# Tuning a nanobody against a Burkholderia DUF3846 protein

The site on this DUF3846 domain-containing protein from Burkholderia posed a mixed chemical problem. Its helices presented greasy leucine, isoleucine and methionine side chains, a strand offered backbone groups for hydrogen bonding, and glutamates lay among them. A binder had to cover the nonpolar surface while accommodating its polar neighbours.

Target sequence: MVEVVRVNAQRETLALEGLTEFEILRALQNAVGGYIQVLRLRDGSIMVANEDGDIRNLPYNALASGLAGDQIVGDVVVMSDAEMRKYMGD

Starting nanobody (VHH): QVQLVEYGGGSVQAGGYLRLSCVASGSNYIFPYYGWYRQAPGKERELVASIGLFGSTNYADSVKGRFTISRDNAKNTVYLQMNSLKPEDTAVYYCAARKGEGSPYYYWGQGTQVTVSS

The predicted pose of the binder on its target:
């Protein structure tokens, strides 16, 4: 399940089924509020975050930081490796 | 600090093959774009092949059907399979990775020599 993990600890499903590559990129950008950076986490899952989050002083995201084992700011998208291969090409 | 290091260059006779790899270290980020570039003596550096975050590829006309770019995001590695090599492919081959989706700037490797003798 592809989820948005918000700084207020809410988790929301992000529906990507049936979207084109451009629509998927736009959905990811909208969810994080800007250009994306993509991180591979230690468990092999994927986190998509705002690539300018530190520069823009986005707020700390406690849930995302726990998942990443690193300091993460702003709203993020989390997906499995299989979902990344399905939606982001691999 | 991100570093790109190319492997797999060398000398081969025309009609042969080589597989280049480029390993990115210093980050767990999956870069949005990789490219292989080449530069022969006295010539400008030119794009050979590129691959985007979603896997779409582009090739220079001179290498289409002979070269294949691929990436392995788990290993932060990009590859160039070079088949049916010609003397005209002789050059230093450079790996490049775009720093970010919104960035015009790239990381560059030091290059690896490919020499194709007739």
């Amino acid at each position: 399940m592809v989820e948005v993990v918000r700084v207020n600890a809410q988790r929301e499903t992000l529906a990507l089924e049936g979207l084109t590559e451009f629509e998927i990129l736009r959905a990811l950008q909208n969810a994080v509020g800007g250009y994306i950076q993509v991180l591979r986490l230690r468990d092999g899952s994927i986190m998509v975050a705002n690539e300018d989050g530190d520069i823009r002083n986005l707020p700390y995201n406690a849930l995302a930081s726990g998942l990443a084992g690193d300091q993460i700011v702003g709203d993020v998208v989390v997906m499995s490796d299989a979902e990344m291969r399905k939606y982001m090409g691999d | 600090q991100v570093q790109l290091v190319e492997y797999g260059g060398g000398s081969v006779q025309a009609g042969g093959y080589l597989r280049l790899s480029c390993v990115a270290s210093g980050s767990n980020y999956i870069f949005p774009y990789y490219g292989w570039y080449r530069q022969a003596p006295g010539k400008e550096r030119e794009l050979v092949a590129s691959i985007g975050l979603f896997g779409s590829t582009n090739y220079a006309d001179s290498v289409k059907g002979r070269f294949t770019i691929s990436r392995d995001n788990a290993k932060n590695t990009v590859y160039l399979q070079m088949n049916s090599l010609k003397p005209e492919d002789t050059a230093v081959y450079y790996c490049a990775a775009r720093k970010g989706e919104g960035s015009p700037y790239y990381y560059w490797g030091q290059g690896t020599q490919v020499t194709v003798s007739s």

All structures and binding outcomes here came from a structure prediction model, not from experiment. Residues are numbered sequentially along each chain, without an antibody numbering scheme. Each round mutated the best design so far, called the parent, and was judged against it.

## Round 1: F54K

The binder's Phe54, in CDR2, rested against Glu21, Ile24, Leu25 and Met88 on the target's helices. Carrying F54K, the binder was predicted to interact more weakly than the parent. The variant could not be placed with confidence. Lysine might have paired with Glu21, but its charge probably suited the otherwise greasy patch poorly.

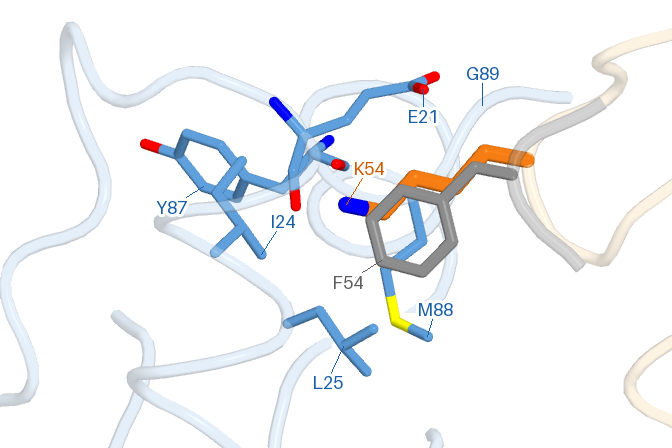
F54K laid onto the parent's pose near target Glu21, Ile24, Leu25 and Met88, with the old side chain gray, the new one orange and target residues blue. These views use one predicted model apiece and draw its polar contacts as dashes; the discussion ignores those that don't recur across predictions.

## Round 2: I30N, L53I and F54L

In CDR1, Ile30 hydrogen-bonded backbone to backbone with the target's Val38 and leaned on Val38 and Met84. In CDR2, Leu53 touched Met88 and Phe54 covered the helical patch. The trio was predicted to be strongly affinity-reducing, and no reliable pose emerged. A polar asparagine on nonpolar surface and the loss of the ring were both plausible causes.

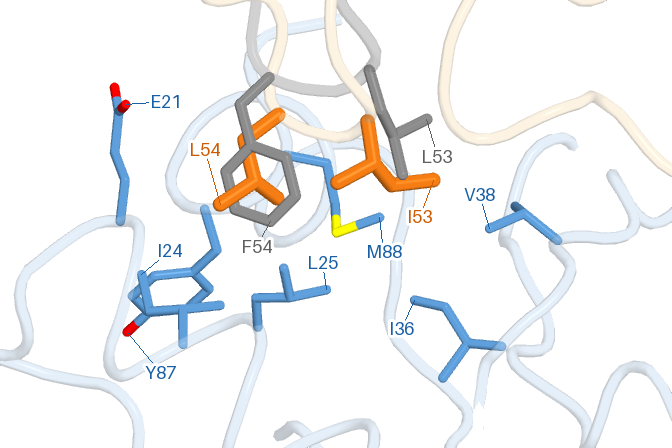
F54L and L53I beside target Ile24, Leu25, Val38 and Met88.

## Round 3: Y29W, F54K and G102K

The binder's Tyr29 hydrogen-bonded to the target's Gln37 and lay against Gln37 and Leu39. Phe54 sat on the helices, and in CDR3 the backbone of Gly102 bonded to the target's Glu51. In terms of predicted binding, the set was a large step backward. The pose was uncertain. F54K had already been unfavorable alone, and the separate effects of the other mutations were unknown.

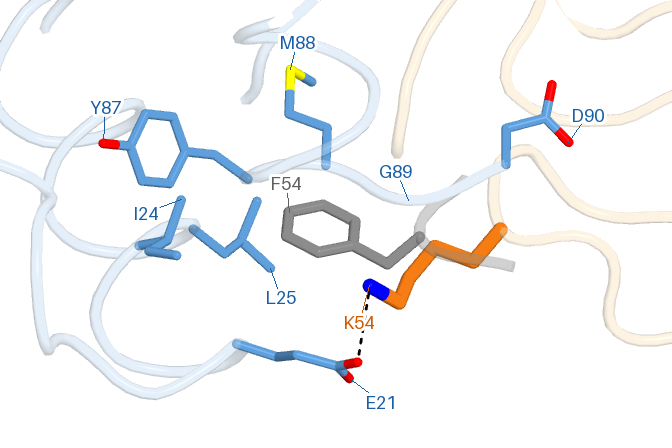
F54K near target Glu21, Ile24, Leu25 and Met88.

## Round 4: Y29D, L53M and F54L

These mutations removed the binder's Tyr29 from the target's Gln37 and Leu39, Leu53 from Met88, and Phe54 from the helical patch. The model returned severely impaired binding, with no dependable placement. Losing both aromatic rings and putting a charge near Leu39 may have cost too much nonpolar contact.

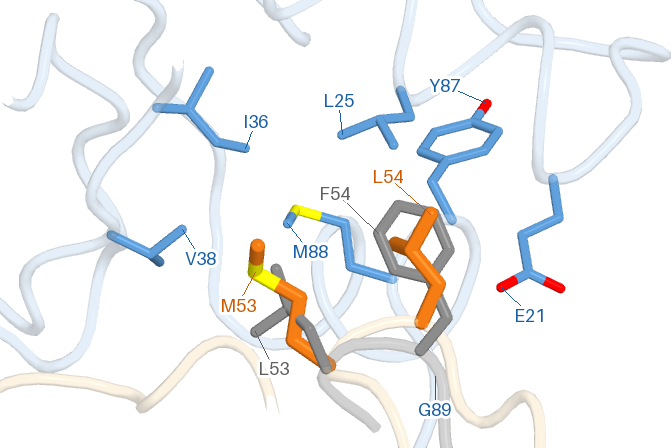
F54L and L53M near target Glu21, Leu25, Val38 and Met88.

## Round 5: F54R

Arginine replaced the binder's ring that lay on the target's Glu21, Ile24, Leu25 and Met88. Given F54R, predicted binding dropped sharply, and the model found no convincing arrangement. As with lysine, any attraction to Glu21 apparently failed to repay placing a charge against hydrophobic side chains.

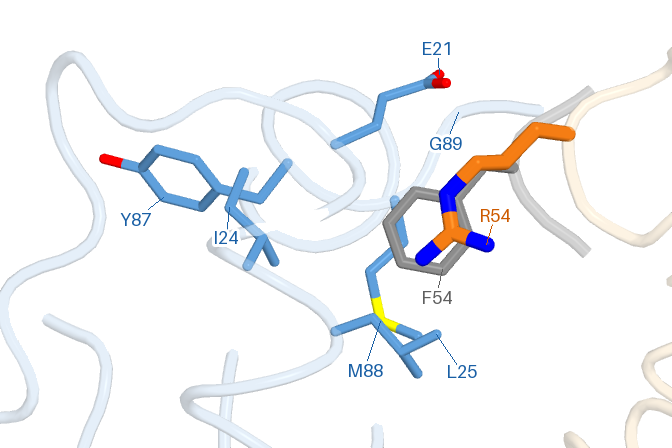
F54R among target Glu21, Ile24, Leu25 and Met88.

## Round 6: Y29M

The binder's Tyr29 lay over the target strand at Gln37 and Leu39, with a hydrogen bond to Gln37. With Y29M, binding was expected to be better, and this variant became the parent.

Met29 only grazed Gln37, Val38 and Leu39, while the binder's Asn28 gained contact with Leu39. The tyrosine's hydrogen bond was evidently dispensable. A flexible, nonpolar side chain may have let CDR1 settle more comfortably along the strand.

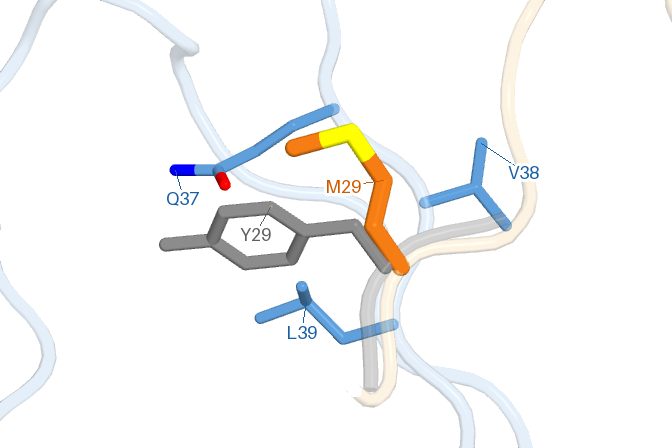
Y29M beside target Gln37, Val38 and Leu39.

## Round 7: G102R

The binder's Gly102 reached the target through a backbone hydrogen bond to Glu51. Carrying G102R, the binder formed a far weaker predicted interaction than the parent.

Arg102 kept that bond and lay against the target's Tyr35, but formed no salt bridge. The binder's Glu101 now sat close to the target's Glu51, and repulsion between these acids may have outweighed the added contact.

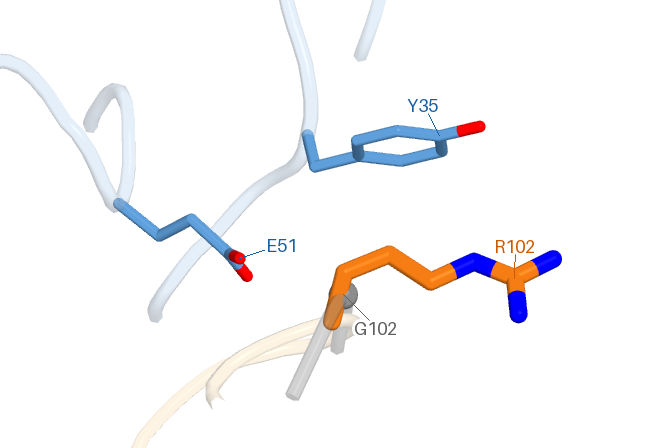
G102R with target Tyr35 and Glu51.

## Round 8: F54L

Leucine alone replaced Phe54, which spanned the target's Glu21, Ile24, Leu25 and Met88. The mutation was predicted to be affinity-reducing. Leu54 retained Glu21 and Met88 but lost Ile24 and Leu25, suggesting that a smaller aliphatic group covered this patch less dependably than a broad ring.

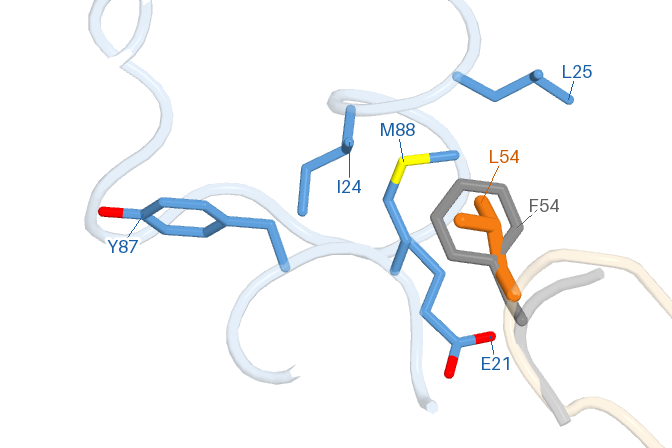
F54L against target Glu21, Ile24, Leu25 and Met88.

## Round 9: L53I

The binder's Leu53 rested on the target's Met88. For modelled binding, L53I was a step backward. Ile53 touched Val38 and Met84 as well as Met88, so the contacts did not explain the loss. Branching closer to the backbone may have strained the loop.

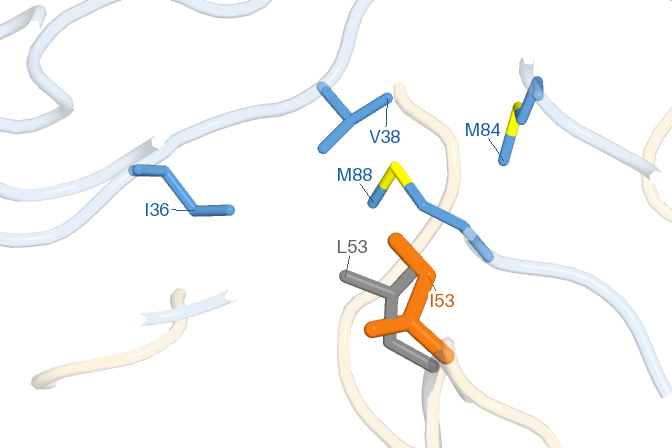
L53I near target Val38, Met84 and Met88.

## Round 10: S56H

Ser56, in the binder's CDR2, only brushed the target's Glu21. The model's verdict on S56H was essentially unaltered binding, and the parent was kept. His56 made no lasting contact with the target, as might be expected at the rim of an interface.

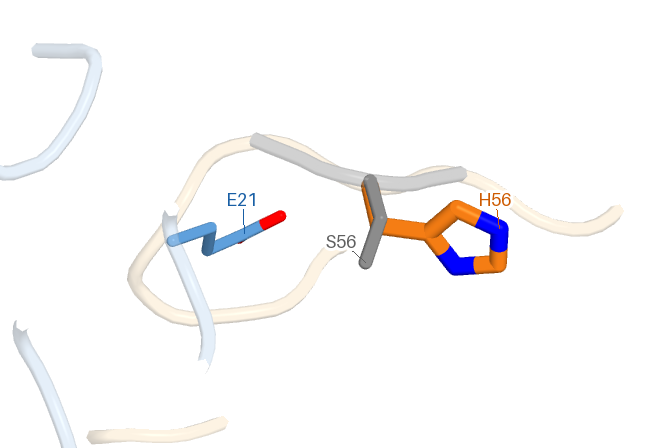
S56H near target Glu21.

## Round 11: F54M

Methionine took the place of Phe54 against the target's Glu21, Ile24, Leu25 and Met88. Predicted binding dropped. Met54 lost Leu25 while keeping the rest, and a new hydrogen bond from the binder's Asn73 to the target's Asp90 did not make up the difference. A flexible chain seemed a poor substitute for a rigid, flat ring.

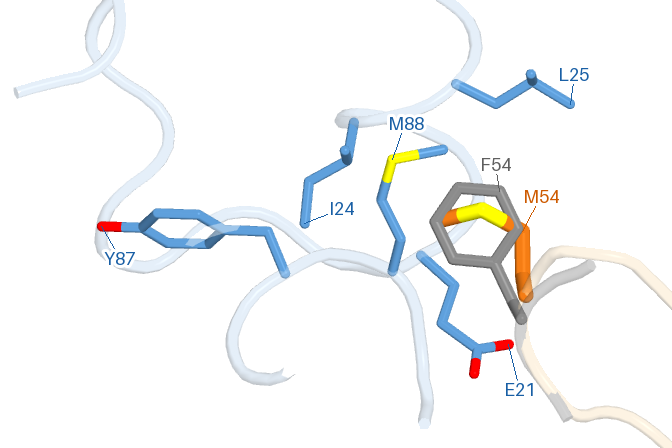
F54M with target Glu21, Ile24, Leu25 and Met88.

## Round 12: M29F, F54L and G102R

In the parent, Met29 skimmed the target's Gln37, Val38 and Leu39, Phe54 covered the helical patch, and Gly102 bonded to Glu51. With all three mutated, binding was expected to be much poorer.

Phe29 touched Leu39, Leu54 reached the same residues as the ring had, and Arg102 added Tyr35. The binder's Glu101 gained backbone pairing and contact with the target's Ile36, but again approached Glu51. In CDR1, Asn28 lost the target's Leu39 and Ile30 lost Met84. Repulsion and a loosened CDR1 may both have contributed.

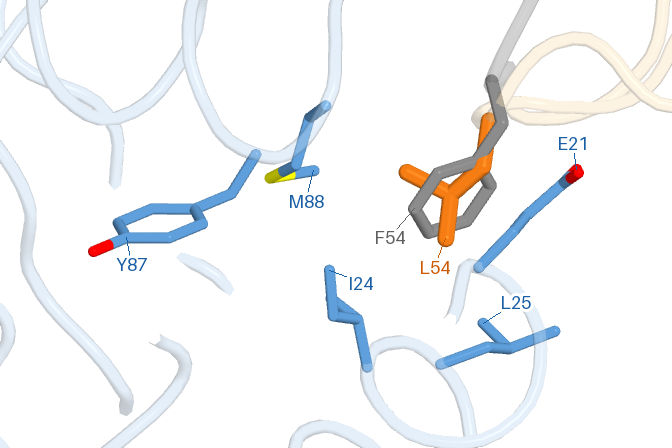
F54L beside target Glu21, Ile24, Leu25 and Met88.

## Round 13: G100K, E101A and G102P

In CDR3, Gly100 lightly touched the target's Glu51 and Gly102 bonded to it. Between them, Glu101 hydrogen-bonded to the target's Gln29, Glu51 and the Ile36 backbone, and lay against Tyr35. Carrying these mutations, the binder was predicted to bind far more weakly than the parent.

No trustworthy pose resulted. Alanine lacks glutamate's hydrogen-bonding side chain, proline has no backbone NH to donate, and lysine adds bulk, so any of them could have disrupted the loop.

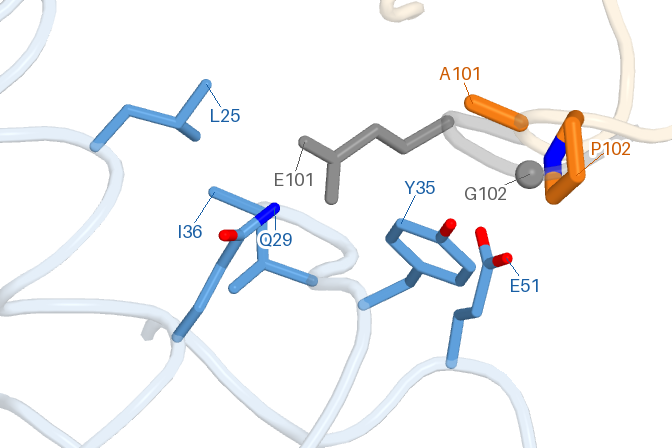
E101A and G102P near target Gln29, Tyr35, Ile36 and Glu51.

## Round 14: G102A

This mutation added a methyl group to Gly102, whose backbone bonded to the target's Glu51. It was predicted to be affinity-neutral, so the parent stayed. Ala102 preserved the bond and touched the target's Tyr35. The position apparently did not require glycine, though the extra contact brought no clear benefit.

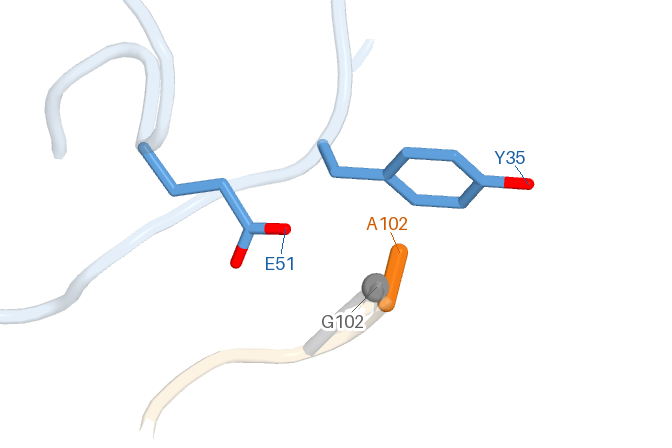
G102A beside target Tyr35 and Glu51.

## Round 15: P32A, F54L and G102R

Pro32, in the binder's CDR1, had no persistent target contact, whereas Phe54 lay on the helices and Gly102 bonded to Glu51. In predicted binding, the combination was neither a gain nor a loss, and it was not carried forward.

Ala32 stayed off the target, Leu54 kept the ring's partners, and Arg102 touched Tyr35 while retaining the backbone bond. The binder's Met29 settled onto Gln37, Val38 and Leu39 as Asn28 lost Leu39. F54L and G102R had each been unfavorable alone, so P32A may have compensated indirectly, perhaps by relaxing CDR1.

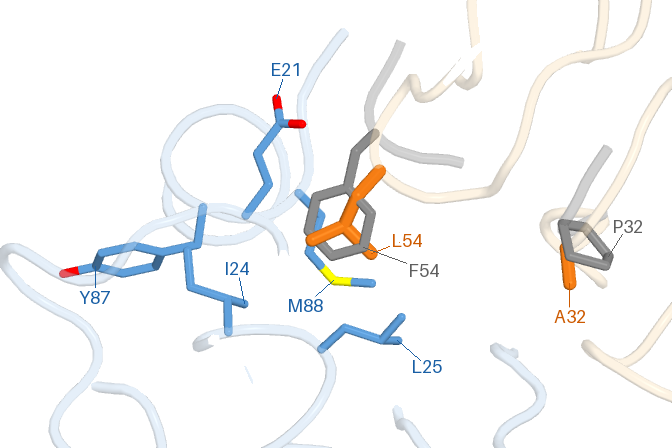
F54L and P32A, with target Glu21, Ile24, Leu25 and Met88.

## Round 16: M29F, P32A and G102R

The parent's Met29 made glancing contact with the target strand, Pro32 had no steady partner, and Gly102 bonded to Glu51. The model indicated improved binding, and this variant became the parent.

Phe29 lay against Gln37 and Leu39, Ala32 remained off the target, and Arg102 rested on Tyr35 with its bond to Glu51 intact. The binder's Glu101 gained contact and backbone pairing with Ile36, and Ser103 added a backbone bond to Glu51. Asn28 gave up its Leu39 contact and one hydrogen bond to the target's Arg40.

The approach of Glu101 to Glu51 seen in rounds 7 and 12 appeared in neither variant that paired Arg102 with Ala32. This hinted that the mutations cooperated, although P32A and M29F were never tested singly.

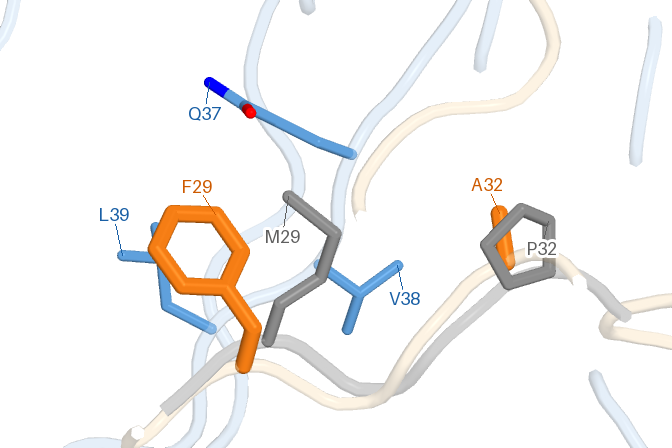
M29F and P32A, with target Gln37, Val38 and Leu39.

## Round 17: L53I, F54L and R98A

In the new parent, Leu53 touched the target's Val38 and Met88, Phe54 held the helical patch, and the binder's Arg98 had no stable target contact. Given these mutations, computed binding fell.

Ile53 merely skimmed Leu25, Ile36, Val38 and Met88, Leu54 lost Glu21, and Ala98 stayed clear of the target. Looser CDR2 packing was a likely cause, consistent with rounds 8 and 9, while the effect of R98A remained unresolved.

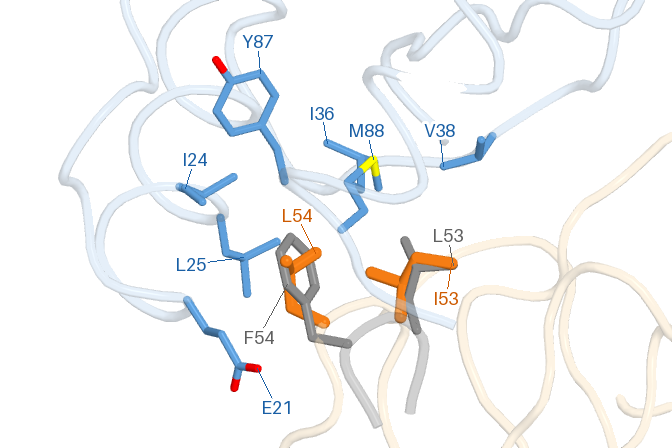
F54L and L53I near target Glu21, Leu25, Val38 and Met88.

## Round 18: G100A

The binder's Gly100 lay in light contact with the target's Ile36, Gln37 and Glu51. With G100A, binding was expected to be much poorer, and the complex could no longer be modelled confidently. There may have been no room for a methyl group, or the loop may have needed backbone angles that favor glycine.

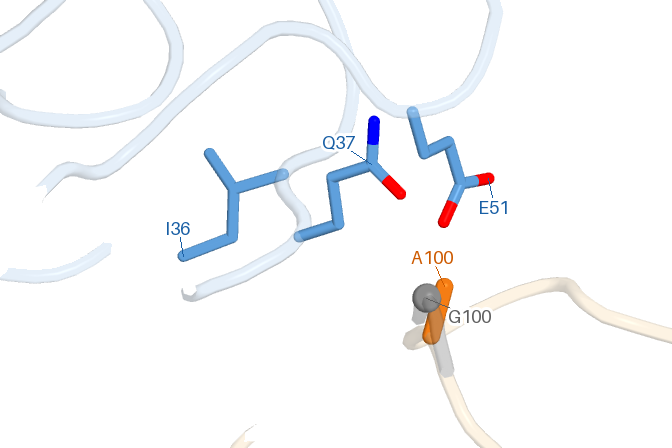
G100A near target Ile36, Gln37 and Glu51.

## Round 19: Y105F

Tyr105, in the binder's CDR3, made no sustained contact with the target. Carrying Y105F, the binder roughly matched the parent in predicted binding, and the parent was retained. Phe105 also stayed away from the target, so the hydroxyl probably mattered little.

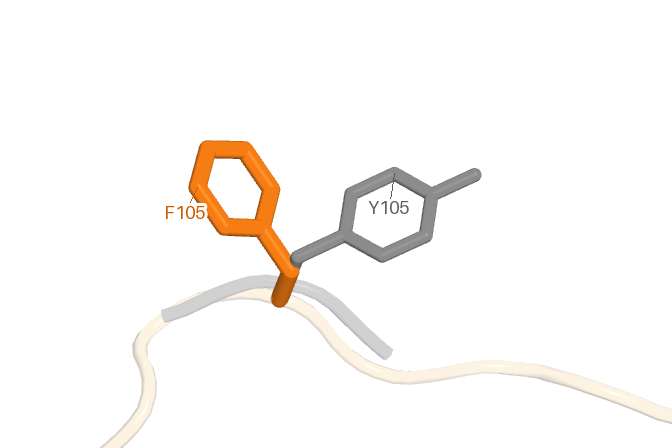
Y105F, with no target residue close enough to be drawn.

## The resulting design

The best design came from round 16 and differed from the start by Y29F, P32A and G102R. Its predicted binding was far better than that of the starting nanobody, and its modelled interface was moderately confident.

Final sequence: QVQLVEYGGGSVQAGGYLRLSCVASGSNFIFAYYGWYRQAPGKERELVASIGLFGSTNYADSVKGRFTISRDNAKNTVYLQMNSLKPEDTAVYYCAARKGERSPYYYWGQGTQVTVSS

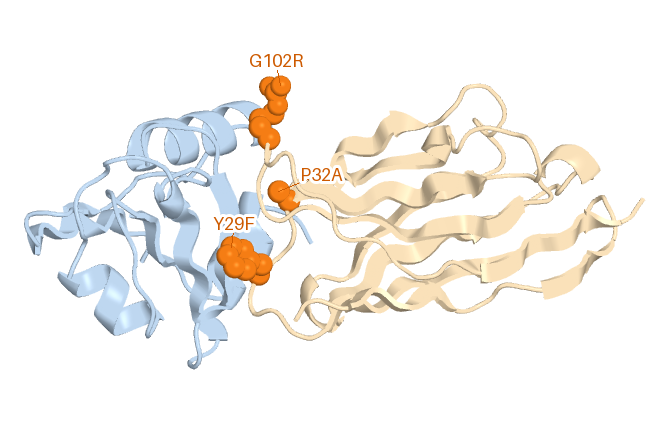
The whole final complex, with the target pale blue, the binder pale orange and the side chains that differ from the start as orange spheres.

## What this target wants from a binder

On the target's helices, the predictions favored a broad aromatic ring at binder position 54, covering Glu21, Ile24, Leu25 and Met88. Lysine, arginine, leucine and methionine each fared worse there as single mutations. Beside it, leucine was preferred to isoleucine at position 53, against Val38 and Met88.

Along the target strand, the favored design paired the backbones of the binder's Asn28 and Ile30 with Arg40 and Val38, and set the Ile30 side chain against Val38 and Met84. Position 29 suited a nonpolar group over Gln37 and Leu39: methionine, or phenylalanine in the final combination.

In CDR3, the predictions favored glycine at 100, with Glu101 bonding to the target's Gln29 and Ile36, and the backbone of residues 101 to 103 bonding to Glu51. Position 102 tolerated alanine, but arginine was acceptable only in variants that also carried Ala32. The substitutions tried at 56 and 105 made little difference.

The main things the predictions argued against were charge or a lost ring at 54, a side chain at 100, and loop arrangements that brought the binder's Glu101 up against the target's Glu51.